# A nanobody against small, acid-soluble spore protein I

Our target is small, acid-soluble spore protein I from Paenibacillus.

Target sequence: MILSLRQAIIQRVHDKSAEELIDVINDSIGGDDKALPGLGVLFELIWEHSGHEEQISMAATLKSHLDSGAK

Starting nanobody, numbered sequentially along its chain: QVQLVETGGGLVQPGGSLRLSCTASGYTGDFYRSNWVRQAPGKGLEWLSGISRRGEFTYYVDSVKGRFTISRDNAKNTLYLQMNSLQPDDTAVYFCAREAYPLLYLGEEIYWGQGTQVTVSS

Computed backbone of the complex, before any changes:
Amino acid sequence: MILSLRQAIIQRVHDKSAEELIDVINDSIGGDDKALPGLGVLFELIWEHSGHEEQISMAATLKSHLDSGAK
Amino acid sequence: QVQLVETGGGLVQPGGSLRLSCTASGYTGDFYRSNWVRQAPGKGLEWLSGISRRGEFTYYVDSVKGRFTISRDNAKNTLYLQMNSLQPDDTAVYFCAREAYPLLYLGEEIYWGQGTQVTVSS
Repeated sequence: MILSLRQAIIQRVHDKSAEELIDVINDSIGGDDKALPGLGVLFELIWEHSGHEEQISMAATLKSHLDSGAK
Repeated sequence: QVQLVETGGGLVQPGGSLRLSCTASGYTGDFYRSNWVRQAPGKGLEWLSGISRRGEFTYYVDSVKGRFTISRDNAKNTLYLQMNSLQPDDTAVYFCAREAYPLLYLGEEIYWGQGTQVTVSS
């Protein structure tokens, strides 16, 4: 079976604890652009399983960063 | 050409300490998860310890917890293993193994050093 990107990323991280998932995300931040699609899968999952208030908070954080002249 | 070079091995008495270093050359990016692995005479490879890209998370096999400490200095592109309370069973060739890609990239490439000998005997 050929796995989709989503399936492959989920399979790679499905057994990790929340603390280990922080490690996984941190490893990708500010690194090789090749990790960005995988980060996108993780963000999609977080967003889809977050409540409205959490989604607003995440969007506000992003907007605040963009308004500060993001680098 | 990427090269990893381990140093700091040698002969030490039981109970002694050694600090291994693994310095990279010919690599312009960051290494991601990085590891120490050893091979005792006549045995297979044994993974000992790993450290996350920024050093935030460290991992150890039970047999070395409390005695060995992994660390890294990314500015010097160097990985370290502090080994305390060494015993004859720790006698092995020690290798560094450093990953070229983050876990979220589905490709894999691991660079290995040539190894440094550690001998613990009276």

Every structure here, and every gain, loss or tie, is a computed estimate rather than a measurement.

## The CDR2 and CDR3 loops

We begin with Arg54→Thr in the nanobody's CDR2, which comes out behind in the prediction. Arg54 hydrogen-bonds to the target backbone at Asn26 and Ile29, where a helix gives way to a loop. The mutant cannot be placed reliably, but threonine is plausibly too short to reach. The starting design remains the parent, our best so far.

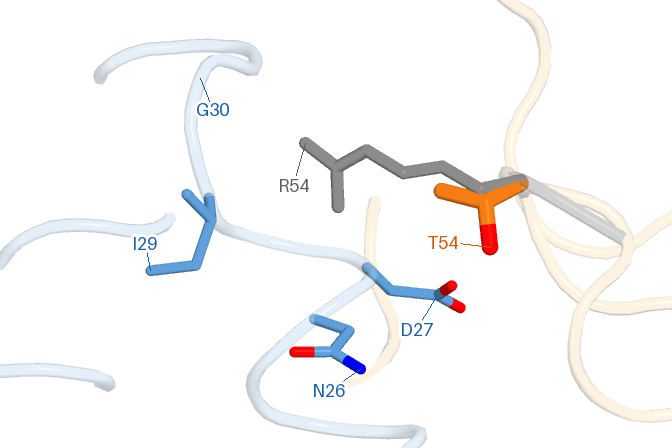
Arg54→Thr laid onto the parent's pose, with the old side chain gray, the new one orange, and target Asn26, Asp27, Ile29 and Gly30 blue. Here and below, any dashes link polar atoms that lie close in one sampled model; the text goes by what most predictions agree on, which may be fewer bonds.

In CDR3, Tyr101→Phe + Leu106→Tyr also falls behind. Tyr101 only grazes target Asp32 and Lys34, while Leu106 rests against Ala8, Ile9 and Arg12 on a target helix. Tyrosine may be too bulky there, but we have no dependable structure and cannot separate the changes.

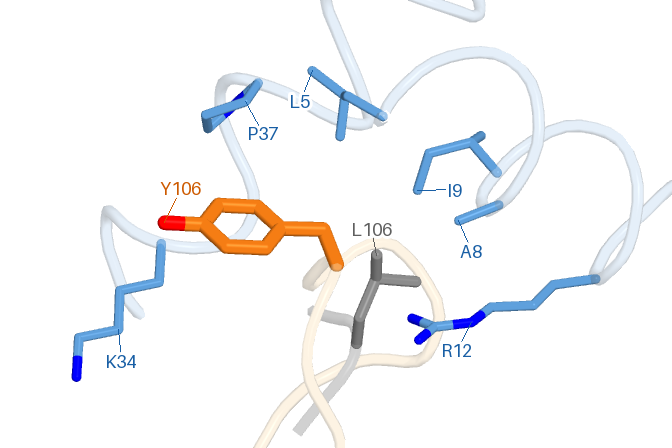
Leu106→Tyr beside target Ala8, Ile9 and Arg12.

With Arg54→Tyr, the prediction again trails the parent, and the binding geometry is uncertain. Neither a small polar residue nor a large aromatic replaces arginine, which suggests that the target backbone at Asn26 and Ile29 suits a long, flexible hydrogen-bond donor.

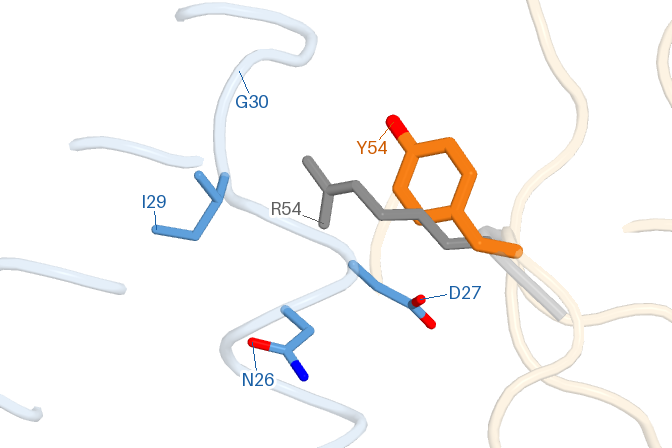
Arg54→Tyr near target Asn26, Ile29 and Gly30.

Now take Leu103→Arg + Leu106→Gln, which comes out ahead. Leu103 lies against target Arg12, Lys16 and Val24, its backbone bonded to Arg12. Arginine keeps only Val24 of these, but forms salt bridges with target Asp23 and Asp27, a sensible match for an acidic helix face. Gln106 retains target Ala8 and its backbone bond to Arg12, although both it and nanobody Leu104 lose touch with target Ile9. This mutant alone cannot apportion the credit, and both changes enter the new parent.

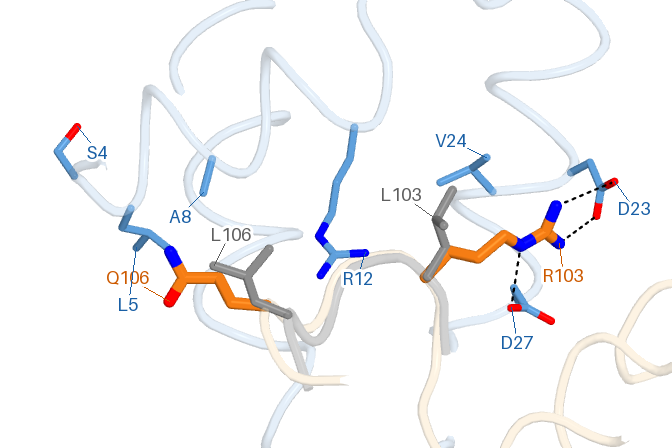
Leu103→Arg + Leu106→Gln with target Ala8, Arg12, Asp23, Val24 and Asp27.

## The hydrophobic patch and the acidic helix

Leu104→Ser + Gln106→Phe lands far behind. In the parent, Leu104 sits in a hydrophobic patch of target Val24, Gly38, Leu39 and Leu42, with Gln106 beside target Ala8. Small, polar serine would probably leave that patch poorly covered, though without a trustworthy pose or separate tests, phenylalanine may share the blame.

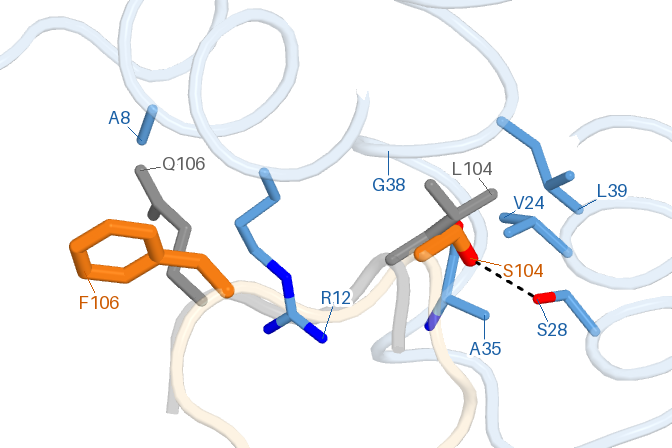
Leu104→Ser + Gln106→Phe among target Ala8, Arg12, Val24, Gly38 and Leu39.

Next comes Phe57→Tyr + Tyr105→Gln, also far behind in the prediction. Phe57 lies along target Glu19 and Asp23, while Tyr105 leans on target Lys34 and bonds through its backbone to Arg12. The added hydroxyl or the lost ring could be responsible; the mutant's contacts are too uncertain to tell us.

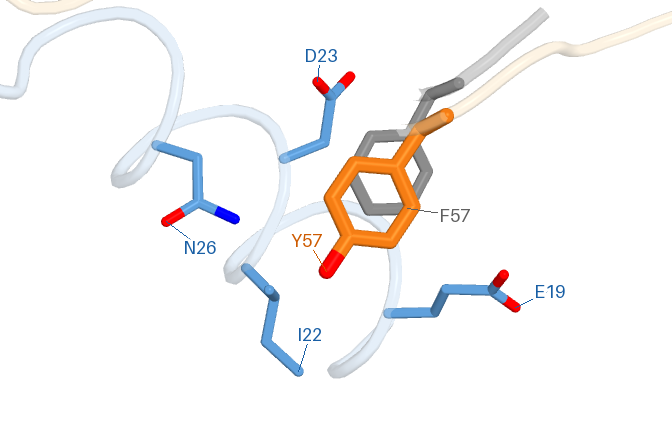
Phe57→Tyr beside target Glu19, Ile22 and Asp23.

The mutant Glu56→Gly comes out behind. Glu56 only brushes target Asn26 in this parent, and the mutant has no settled placement, so contacts explain little. Perhaps glycine makes CDR2 too flexible.

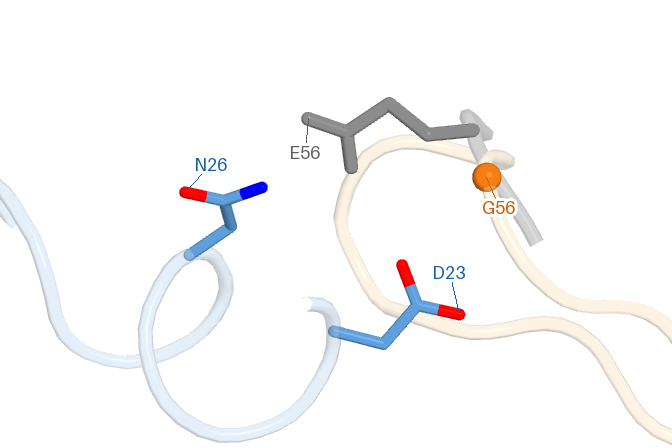
Glu56→Gly near target Asp23 and Asn26.

What about Phe57→Lys? It falls far behind. You might expect a positive charge to suit target Glu19 and Asp23, yet no convincing complex emerges. My reading is that the ring supplies a broad surface against this helix, something a slender, charged lysine cannot offer.

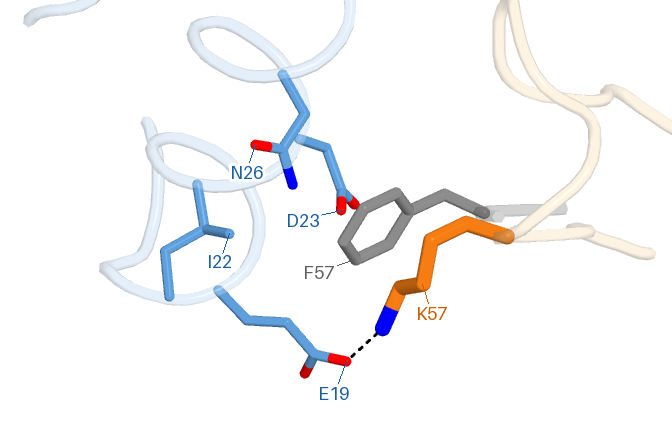
Phe57→Lys with target Glu19, Ile22 and Asp23.

Leu104→Gln trails the parent by a wide margin. We cannot say where glutamine sits, but it is roughly leucine's size and much more polar. Because this change stands alone, it is cleaner evidence that the patch around target Val24, Leu39 and Leu42 prefers a hydrocarbon side chain.

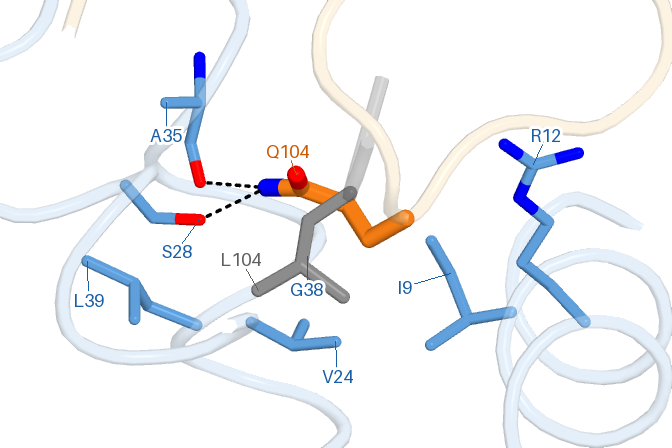
Leu104→Gln among target Val24, Gly38 and Leu39.

For Arg103→Ile, the prediction comes out about level. The salt bridges to target Asp23 and Asp27 disappear, but isoleucine still touches Val24 and makes backbone hydrogen bonds to target Arg12 and Asp27. Nanobody Leu104 also regains target Ile9. These gains may offset the loss, so the salt bridges appear replaceable here. The parent keeps arginine.

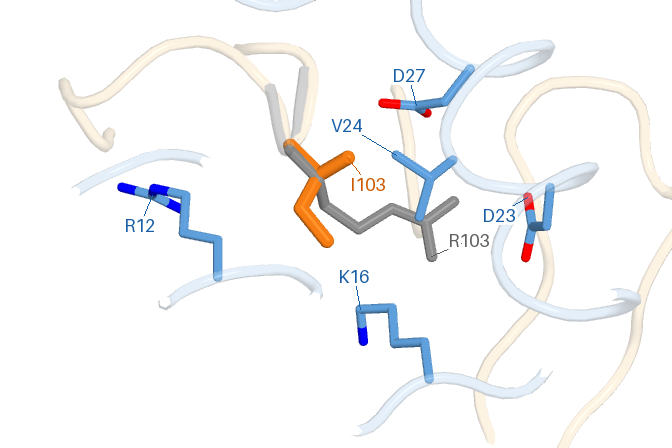
Arg103→Ile with target Arg12, Asp23, Val24 and Asp27.

## The target loop and its flanking helices

Tyr101→Met moves ahead of the parent. Where tyrosine touches only target Lys34, methionine also reaches Asp32 in the loop. Nearby, nanobody Tyr32 gains target Gly31, and Pro102 gains target Asp27. The backbone bond to target Arg12 passes from Gln106 to Gly107. A flexible side chain may let these loops settle together, and we carry Met101 forward.

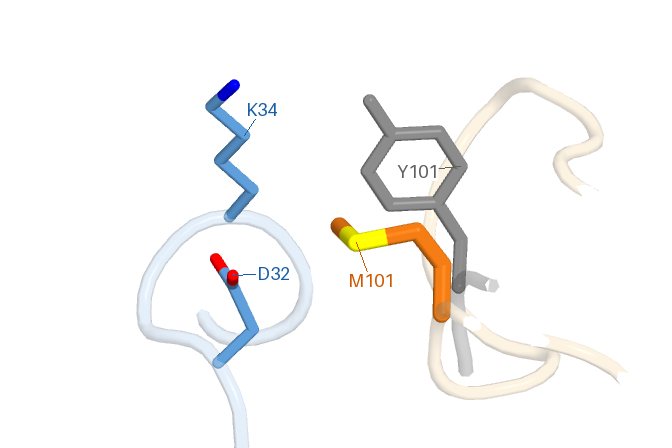
Tyr101→Met beside target Asp32 and Lys34.

On this parent, Arg103→Leu comes out far behind. It removes the side chain that pairs with target Asp23 and Asp27, and leaves no reliable pose. Lost charge cannot be the whole story, since isoleucine ties in the earlier background. Side-chain shape or the presence of Met101 may matter, but the contacts do not settle it.

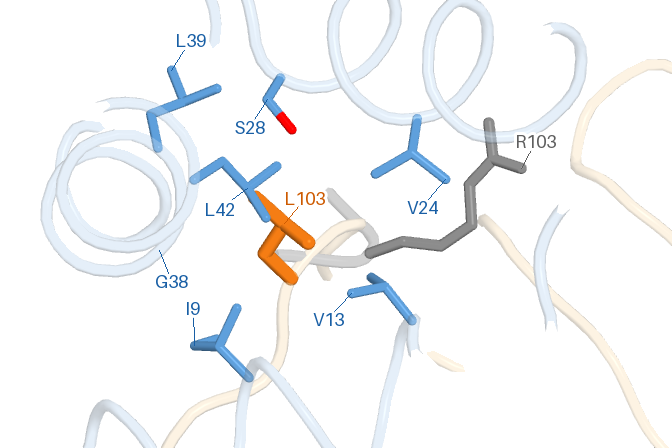
Arg103→Leu, shown with target Val24, Ser28, Leu39 and Leu42.

Back in CDR2, the prediction puts Phe57→Met behind. Methionine keeps target Glu19 and Asp23 but loses Ile22, and nanobody Gln106 recovers its backbone bond to target Arg12. The setback is smaller than with lysine, consistent with a site that favors nonpolar surface and is best covered by phenylalanine.

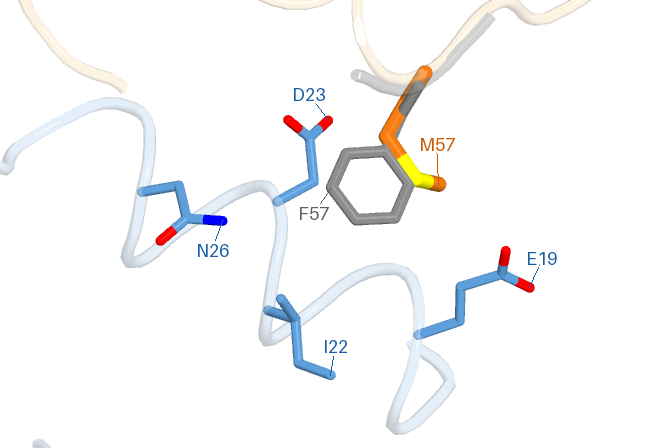
Phe57→Met alongside target Glu19, Ile22 and Asp23.

Over in CDR1, Tyr32→Arg drops far behind. The tyrosine rests on target Asp27 and Gly31 and hydrogen-bonds to the backbone of target Asp32. Arginine stays against Asp27, bonds to its backbone and forms a salt bridge with Asp32. Despite some new CDR3 contacts, however, nanobody Arg54 loses its bonds to target Asn26 and Ile29, and Met101 loses target Asp32. The new charge pair seems to cost the surrounding fit.

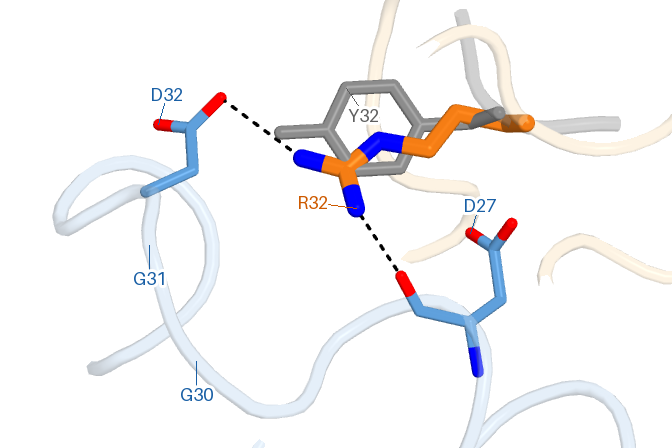
Tyr32→Arg with target Asp27, Gly30, Gly31 and Asp32.

## The CDR3 footprint

Consider Arg103→Lys + Leu104→Val, which comes out behind. Lysine touches target Val24 and bonds through its backbone to Arg12, but makes no salt bridge with Asp23 or Asp27. Valine keeps target Gly38, Leu39 and Leu42 while losing Val24. Nanobody Tyr32 and Pro102 also slip off target Asp27, and Phe57 off Ile22. Both changes shorten a side chain's reach, and either could loosen the interface.

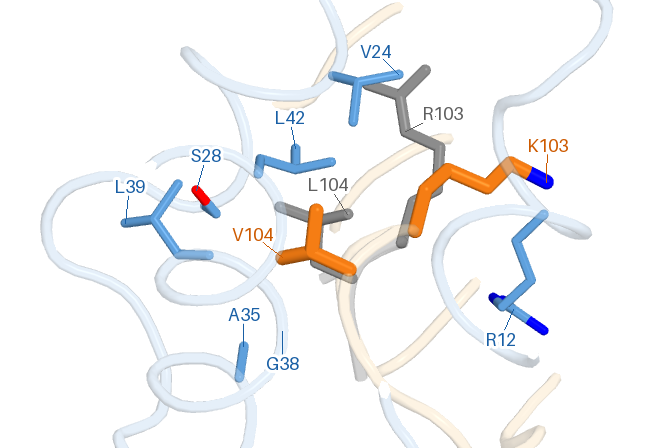
Arg103→Lys + Leu104→Val among target Arg12, Val24, Gly38, Leu39 and Leu42.

With Gln106→Leu, the mutant comes out ahead in the prediction. Glutamine touches only target Ala8; leucine adds Ile9 and takes back the backbone bond to Arg12 from nanobody Gly107. Leu104 regains target Ile9 too, and Tyr105 reaches target Ala35. This mutant becomes the parent. Leucine appears to suit the nonpolar helix surface, which suggests that Arg103 drives the earlier paired gain, although the backgrounds differ.

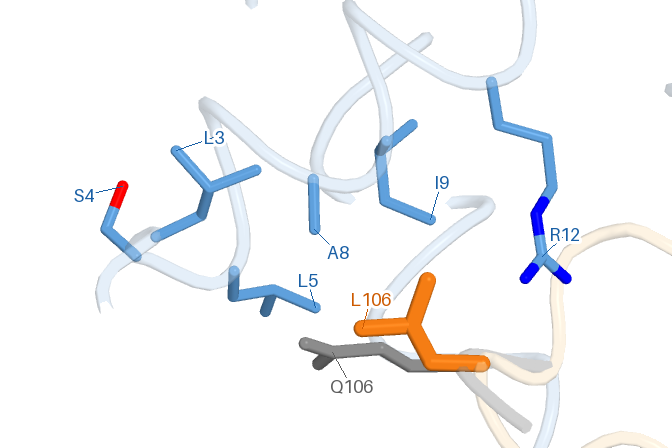
Gln106→Leu beside target Leu5, Ala8, Ile9 and Arg12.

Met101→Asp falls far behind. Aspartate forms a salt bridge with target Lys34, and nanobody Glu108 forms one with target Arg12. But position 101 no longer rests against target Asp32, Tyr32 loses target Gly31, and Pro102 loses target Asp27 and Ser28. A negative charge near the target's aspartates may disturb the close fit along the loop.

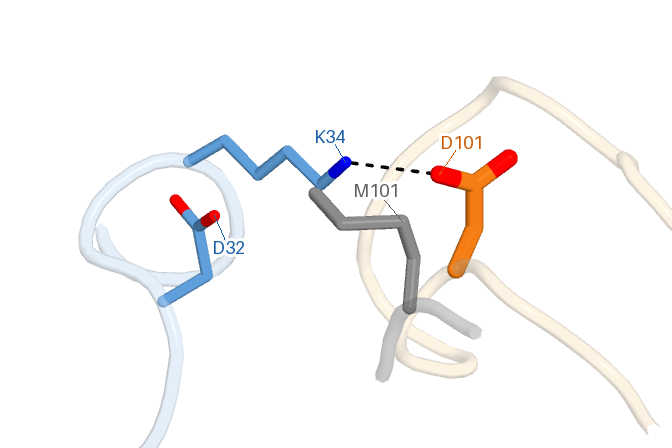
Met101→Asp near target Asp32 and Lys34.

## The interface as a whole

The best design carries Tyr101→Met + Leu103→Arg, with position 106 back at its original leucine. It comes out far ahead of the start in the prediction, and confidence in its modelled interface is moderate.

Final nanobody: QVQLVETGGGLVQPGGSLRLSCTASGYTGDFYRSNWVRQAPGKGLEWLSGISRRGEFTYYVDSVKGRFTISRDNAKNTLYLQMNSLQPDDTAVYFCAREAMPRLYLGEEIYWGQGTQVTVSS

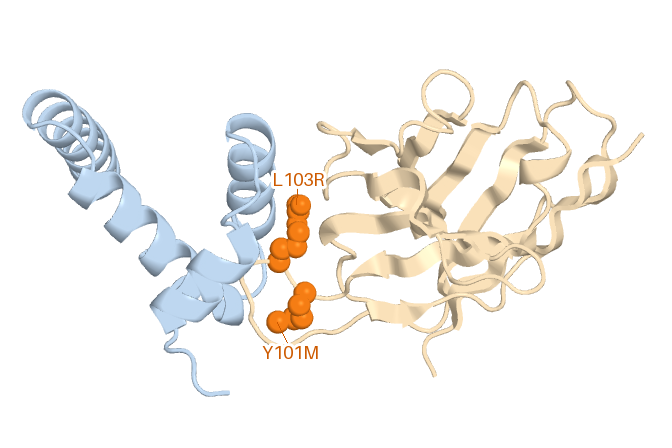
The whole final complex, with the target pale blue, the nanobody pale orange, and the side chains from Tyr101→Met + Leu103→Arg as orange spheres.

So what does this target want? The predictions favor nonpolar side chains against its helices: nanobody Leu104 in the patch around target Val24, Leu39 and Leu42, Leu106 against target Ala8 and Ile9, and Phe57 across target Glu19, Ile22 and Asp23. At nanobody position 103 they favor arginine facing target Asp23 and Asp27, although isoleucine does about as well in one background.

Around the target loop, they favor the nanobody's aromatic Tyr32, a flexible, uncharged Met101, and the long reach of Arg54 to the backbone, with glutamate preferred over glycine at 56.

They argue against a polar residue at 104, and against trading a close fit for charge at 32, 57 or 101. In these models, an opposite charge nearby is not reason enough to replace a side chain that already fits.